Mutations in a nanobody against an MmcQ/YjbR family protein

Target, an MmcQ/YjbR family DNA-binding protein from Paenibacillus: MANHYDVYYKDNEFMNRIREIGLSFPGAEEKPDELGHITFKVKDKTFVRVGEREGVYSASLRTSKETQSFVLSDQSAPYYRTPYVGQHGWISVASDADIDWEHVKQLAEEAYLRTAPKKKKA

Starting nanobody: QVQLQESGGGLVQAGGSLRLSCAASGNTSGIFLVGWYRQAPGKEREFVAGIRNNTRIGYADSVKGRFTISRDNAKNTVYLQMNSLKPEDTAVYYCAVTILDRGESLSADDYWGQGTQVTVSS

Co-folded model of the target and the binder:
């Protein structure tokens, strides 16, 4: 139970790319959760969550219902509605798909901006 | 603040056409996603068409080939050309935008118009 996280630290292109993206934002931190996932958080709120099952990794991104609907309208792209929390606008991509990492980065940036504490310009 | 004003709705016979307009005013810099959504009585609001990051266009399956989204950046206006209308297209149509602020504000905000009624008779 406690050692499931080892799969996230093996040499892994998917994890290397998602870590590079998730940690690129101001104040973003990587933290394990209680359910066997790796999360990327800002001010203790998750904007990206990563899971692994039987060698397939997935990244889930906290966007909006509107962004989710738009992204899923392109059925040629590898995104899908996140199980269990997809009704809240989360979308996912899996490591066994052909991933456009620039597009994932754009979605992660939106997720970060929606999650980060809002500040007014001084 | 962004204000959105839809126009062009009305009553039309099945097989007919309508063109909806969505005029945006206020601080329109940072518009990242602009789209049309619709809600029929007793149903959830659903995505119809959108333009993301000024380059990606998407359509719901139910309207592909019949509806075309376009925009005129000089007028800050987005259009929805609706051809071959069916009674199932009867709904209130809403324009909505997502604005991203990557600067000091670090925010993602959504703005909605008030809607315009489209009624397609048999």
């Amino acid at each position: 139970m406690a050692n499931h996280y080892d799969v996230y630290y093996k040499d892994n292109e998917f994890m290397n790319r998602i870590r590079e993206i998730g940690l690129s934002f101001p104040g973003a931190e990587e933290k394990p959760d209680e359910l066997g996932h790796i999360t990327f958080k800002v001010k203790d709120k998750t904007f990206v969550r990563v899971g692994e099952r039987e060698g397939v990794y997935s990244a889930s991104l906290r966007t909006s219902k509107e962004t989710q609907s738009f992204v899923l309208s392109d059925q040629s792209a590898p995104y899908y509605r996140t199980p269990y929390v997809g009704q809240h606008g989360w979308i996912s991509v899996a490591s066994d798909a052909d991933i456009d990492w620039e597009h994932v980065k754009q979605l992660a940036e939106e997720a970060y901006l929606r999650t980060a504490p809002k500040k007014k310009k001084a | 603040q962004v204000q959105l004003q839809e126009s062009g709705g009305g009553l039309v016979q099945a097989g007919g056409s309508l063109r909806l307009s969505c005029a945006a005013s206020g601080n329109t810099s940072g518009i990242f996603l602009v789209g049309w959504y619709r809600q029929a009585p007793g149903k959830e609001r659903e995505f119809v068409a959108g333009i993301r990051n000024n380059t990606r266009i998407g359509y719901a399956d139910s309207v592909k080939g019949r509806f075309t989204i376009s925009r005129d950046n000089a007028k800050n206006t987005v259009y929805l050309q609706m051809n071959s209308l069916k009674p199932e297209d009867t709904a209130v149509y809403y324009c909505a935008v997502t604005i991203l602020d990557r600067g000091e504000s670090l925010s993602a905000d959504d703005y909605w118009g008030q809607g315009t009624q489209v009624t397609v008779s048999s």

The site was largely helical, with target Glu66, Ser69, Phe70 and Ser73 in one stretch and His103 through Arg114 in another, followed by Lys118 in a loop. The nanobody, numbered sequentially along its chain, began with Leu33, Phe47, Arg52 and Arg56 against target Phe70, and framework Tyr37 and Trp112 against target Glu66. Its CDR3 covered target Leu113 and formed salt bridges with Glu109, Arg114 and Lys118. All structures and outcomes here were computed, and none has been tested experimentally. Each variant was made from, and compared with, the working design, meaning the best up to that point.

R52T, in CDR2, improved predicted binding. Arg52 had packed on target Phe70 and hydrogen-bonded to His103, and threonine kept only the packing. Elsewhere, binder Asn54 gained a hydrogen bond to target Gln106 and binder Leu100 met target Glu110, while binder Leu33 lost its packing on Glu66. A shorter, uncharged side chain may have settled more easily beside the aromatic ring. This variant became the working design.

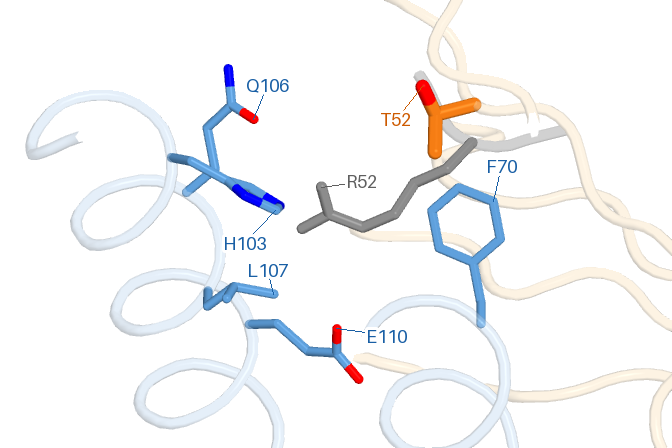
R52T near target Phe70 and His103, with the old side chain gray, the new one orange and target residues blue. Only one of the repeated predictions is pictured each time, with dashes for its possible hydrogen bonds; a bond that most other predictions lack is treated as absent in the text.

T98V, in CDR3, ranked far lower and was set aside. Thr98 had only grazed target Glu110 and Arg114, and valine did the same while also brushing Thr67. The swap replaced a hydroxyl with a methyl group near charged residues, but such faint contacts did not explain so large a drop.

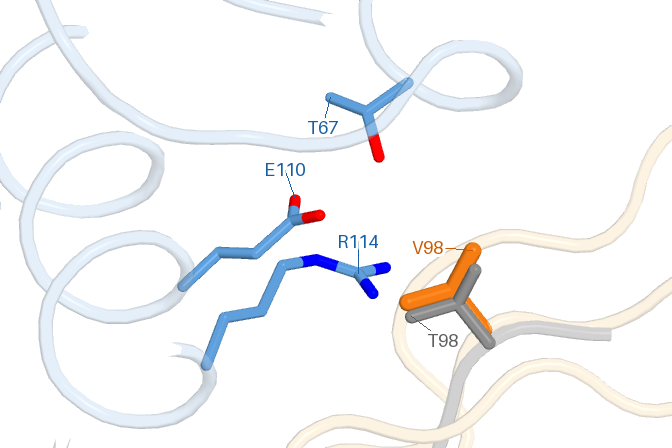
T98V with target Thr67, Glu110 and Arg114.

With G58N, in CDR2, predicted binding was essentially unchanged. Gly58 had sat at the margin of target Phe70 and Ser73, whereas asparagine packed on Phe70 and hydrogen-bonded to its backbone. These plausible new contacts brought no clear benefit, and the working design kept glycine.

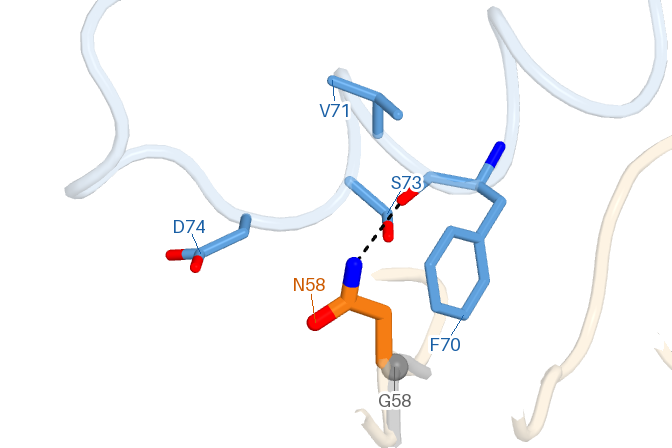
G58N with target Phe70, Val71, Ser73 and Asp74.

The CDR3 mutations L100Q, A108P and D109H together had a strongly negative predicted effect. Binder Leu100 had packed on target Glu110 and Leu113, Ala108 had lain against target Leu113 and Arg114, and Asp109 had paired with target Lys118. The variant could not be placed reliably on the target, so its contacts were unknown. Less nonpolar cover for Leu113, a loop constrained by proline or the missing charge could each have contributed. None was kept.

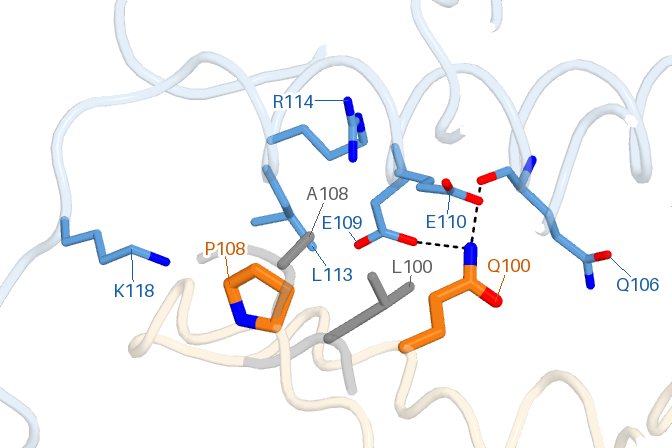
A108P and L100Q with target Glu110, Leu113, Arg114 and their neighbors.

G50E, in CDR2, also ranked far lower. Gly50 had made only glancing contact with target Phe70, and the glutamate variant had no dependable binding orientation. Glycine probably left room for the ring, where a larger, charged side chain would be crowded and poorly hydrated. Gly50 stayed.

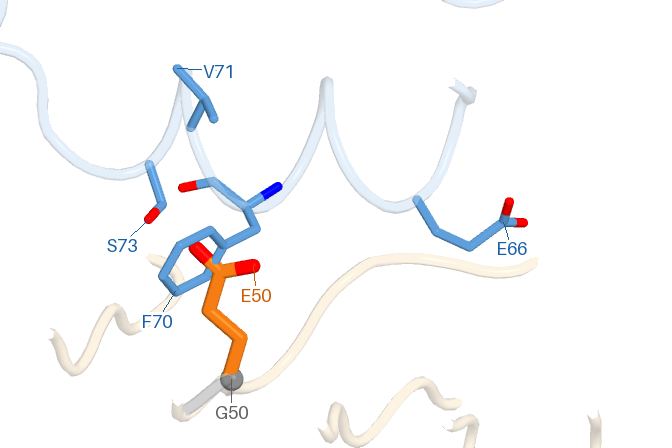
G50E laid onto the earlier design's pose, with target Glu66, Phe70, Val71 and Ser73.

A108D, in CDR3, sharply reduced predicted binding and was dropped. Alanine had fitted against target Leu113 and Arg114, and with aspartate the complex no longer had a well-defined arrangement. Although a nearby arginine might seem to invite an acid, this position appeared to need a small nonpolar group, perhaps because a carboxylate would be buried against the leucine.

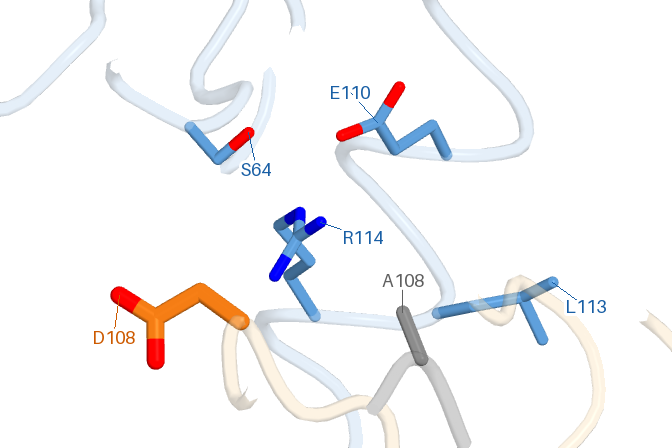
A108D laid onto the earlier design's pose, with target Ser64, Glu110, Leu113 and Arg114.

N53S, in CDR2, left the ranking about where it was. Neither asparagine nor serine touched the target consistently, which fitted the neutral result. A hydrogen bond appeared between binder Lys64 and the backbone of target Ser73 without evident benefit, and the mutation was not retained.

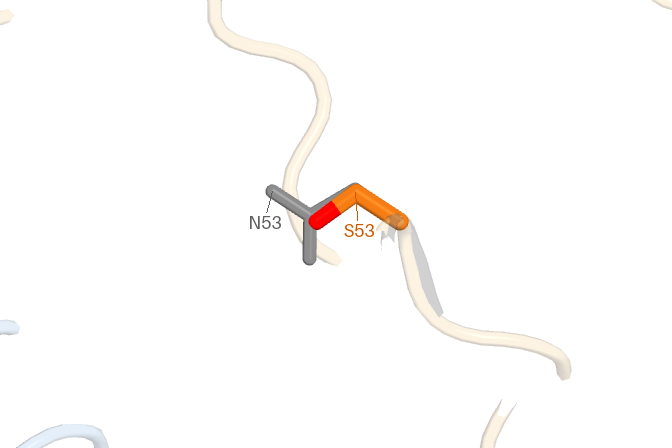
N53S, with no target residue close enough to be drawn.

The predicted effect of Y59M, also in CDR2, was negligible. Tyrosine and methionine both merely skimmed target Ser73, suggesting that the aromatic ring had contributed little to the interface. The working design still carried only R52T.

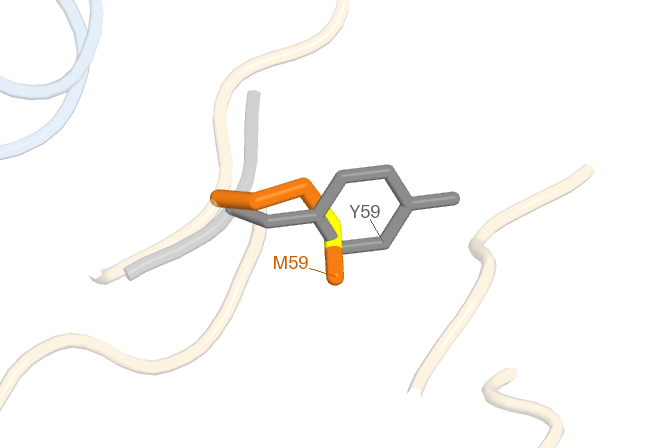
Y59M, with no target residue near enough to show.

Combining G58N and T98V with the CDR3 mutation D110S improved predicted binding. Binder Asp110 had formed a salt bridge with target Arg114 but had also sat close to the like charge of Glu66. Serine gave up the bridge and instead packed on Glu66 and hydrogen-bonded to it. Binder Trp112 gained a hydrogen bond to the same glutamate, and Tyr37 gained one to its backbone. Asn58 again engaged target Phe70, Val98 lightly touched target Ser64, Glu66, Thr67 and Glu110, and binder Ser107 lost its packing on Lys118.

Since G58N alone had been neutral and T98V alone very unfavorable, the effects evidently depended on context. Relief of repulsion at Glu66 was a plausible reason for the gain, but D110S was not tested by itself and could not be given sole credit. All three mutations entered the working design.

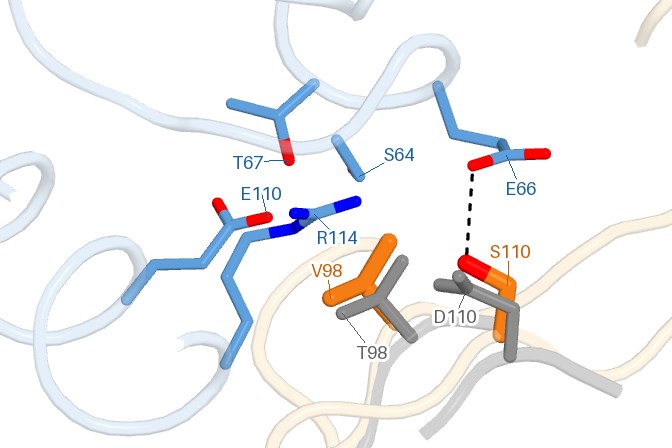
D110S and T98V with target Ser64, Glu66, Thr67, Glu110 and Arg114.

S107D, in CDR3, ranked lower. Serine had been in loose contact with target Leu113 and Lys118. Aspartate packed on Lys118 and formed a salt bridge with it, but binder Asp109 lost its own bridge to that lysine. The new acid thus seemed to displace an existing partner, and crowding negative charges in the loop may have carried a cost. Ser107 was kept.

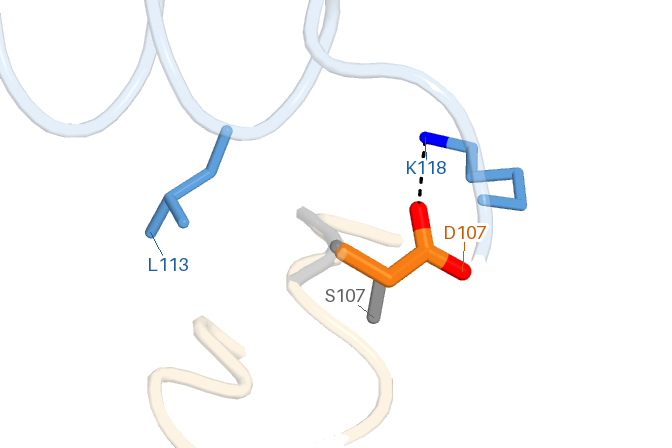
S107D with target Leu113 and Lys118.

Predicted binding was reduced by L33F, in CDR1. Leucine had packed on target Phe70, and phenylalanine reached both Phe70 and Glu66. Binder Tyr37 gained a hydrogen bond to target Ser69, while binder Ser110 stopped packing on Glu66. The larger ring may have disturbed the fit around that glutamate, and it was not adopted.

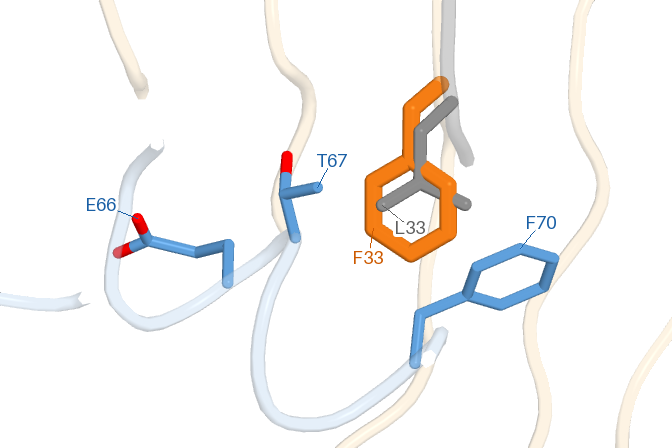
L33F with target Glu66, Thr67 and Phe70.

A variant carrying L33Q, R56G and L106A, one in each CDR, had a negative predicted effect. Gln33 preserved leucine's packing on target Phe70 and added a hydrogen bond to the Glu66 backbone. Arg56 had by now been packing on target Phe70 and His103 and pairing with target Asp100, whereas glycine scarcely reached Phe70. Binder Leu106 had packed on target Leu113, but alanine only brushed it and Ala116 through Lys118. The two truncations probably cost more than the new bond returned, though the mutations could not be separated. All were discarded.

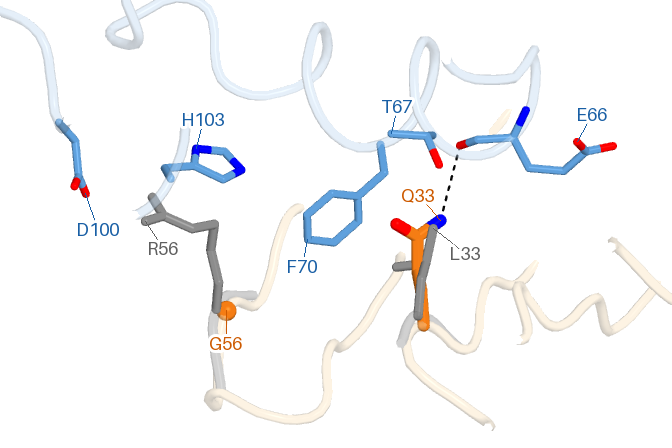
L33Q and R56G with target Glu66, Thr67, Phe70, Asp100 and His103.

T52L, in CDR2, ranked higher. Like threonine, leucine packed on target Phe70. Binder Leu33 regained its packing on Glu66 and Val98 settled against target Glu110, although binder Ser110 no longer packed on Glu66. The progression from arginine to threonine to leucine suggested that this position beside the ring favored increasingly hydrophobic side chains. Leu52 joined the working design.

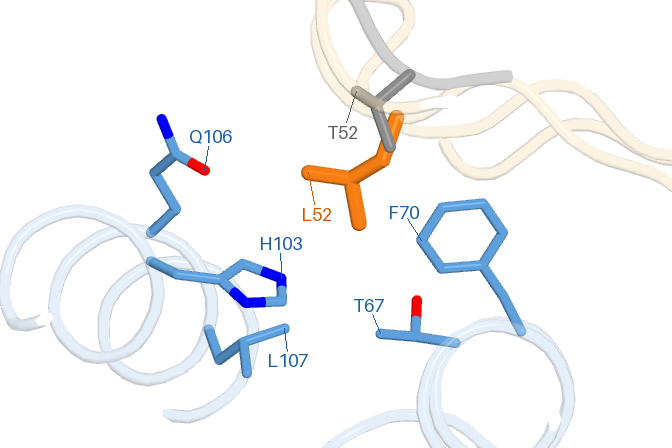
T52L with target Thr67, Phe70, His103, Gln106 and Leu107.

S107H, in CDR3, made no appreciable difference to predicted binding. Serine had only grazed target Leu113, while histidine packed on Lys118. Binder Leu100 also reached target Glu109, and binder Ala108 formed a backbone-to-backbone hydrogen bond with Leu113. The extra contacts did not translate into a better rank, so serine remained.

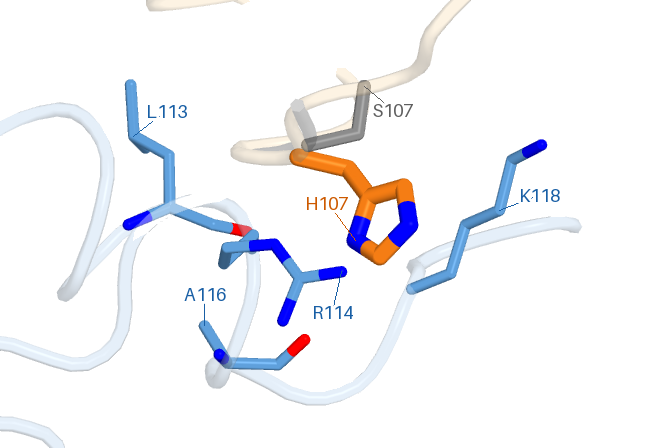
S107H with target Leu113, Arg114, Ala116 and Lys118.

Predicted binding was likewise unchanged by D109S, in CDR3. Aspartate's salt bridge with target Lys118 disappeared, and serine found no lasting partner. That bridge was apparently worth little, as is common for ion pairs exposed to water. The working design kept Asp109.

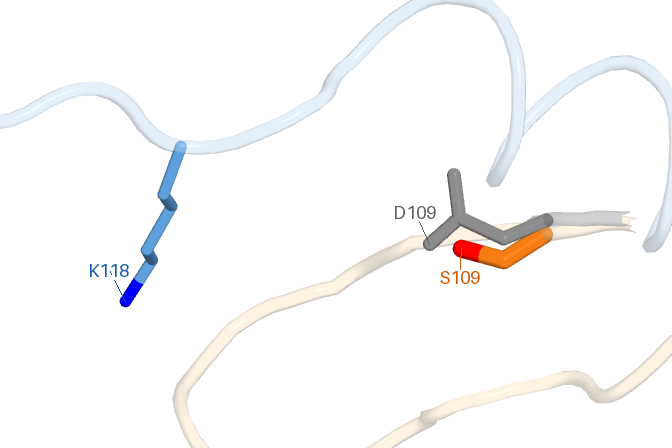
D109S with target Lys118.

Together, the CDR2 mutations L52N, R56K and N58M ranked lower. Asn52 still touched target Phe70, but with a polar amide replacing leucine's hydrocarbon. Lys56 retained Phe70 and paired with target Asp74, giving up arginine's salt bridge to Asp100 and its packing and hydrogen bond with His103. Met58 spread over target Phe70, Ser73 and Asp74 but lacked asparagine's bond to the Phe70 backbone. Binder Asn54, Ser107 and Ala108 gained contacts, while binder Leu33 and Val98 loosened from target Thr67 and Glu110, respectively. The result fitted a hydrophobic preference at position 52, though any of the mutations could have been responsible, and none was kept.

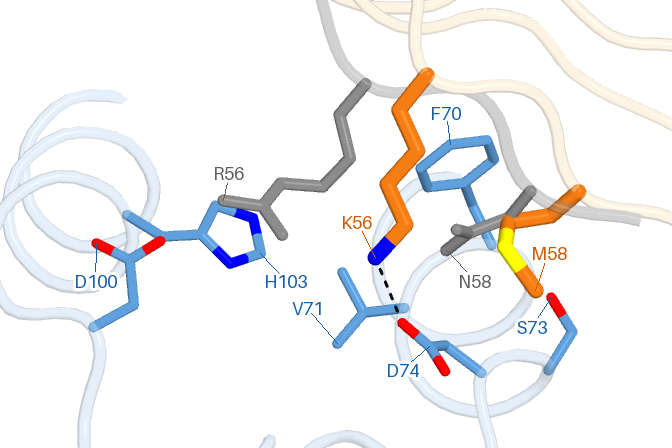
N58M and R56K with target Phe70, Ser73, Asp74, Asp100 and His103.

The best design overall carried R52L, G58N, T98V and D110S. It ranked far higher than the starting nanobody, and its interface was predicted with confidence.

Final nanobody: QVQLQESGGGLVQAGGSLRLSCAASGNTSGIFLVGWYRQAPGKEREFVAGILNNTRINYADSVKGRFTISRDNAKNTVYLQMNSLKPEDTAVYYCAVVILDRGESLSADSYWGQGTQVTVSS

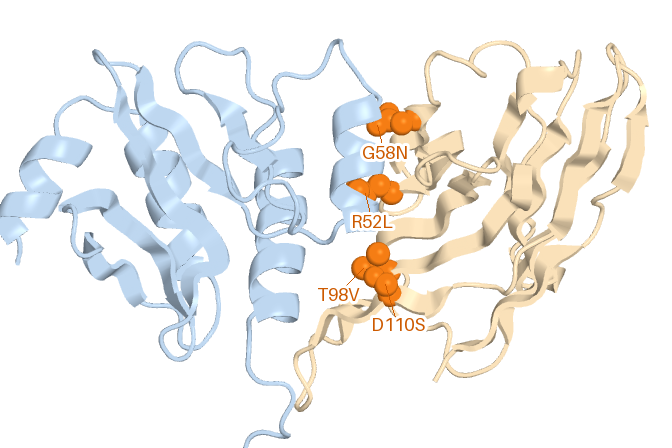
The whole final complex, with the target pale blue, the binder pale orange and side chains that differ from the start as orange spheres.

Overall, the predictions favored a close, mostly nonpolar enclosure of target Phe70, provided by binder Leu33, Phe47 and Leu52, with glycine leaving room at position 50. Leucine at 52 had the most direct support. Arg56 and Asn58 bordered this patch, although arginine was changed only in combinations and asparagine alone was neutral. Target Glu66 was best accommodated by neutral hydrogen-bond donors, namely binder Tyr37, Ser110 and Trp112. Val98 was favorable only in the company of Asn58 and Ser110.

Around target Leu113, the favored designs retained binder Leu100, Leu106 and a small Ala108, of which only the alanine was tested alone. Binder Arg102 and Asp61 met target Glu109 and Gln75 in the final design but were never varied. Binder positions 53, 59 and 109 tolerated the single substitutions tried, and extra contact with target Lys118 earned nothing. The predictions argued against acids at binder positions 50, 107 and 108, against an aromatic ring at 33 and, more tentatively, against a negative charge at 110 beside target Glu66.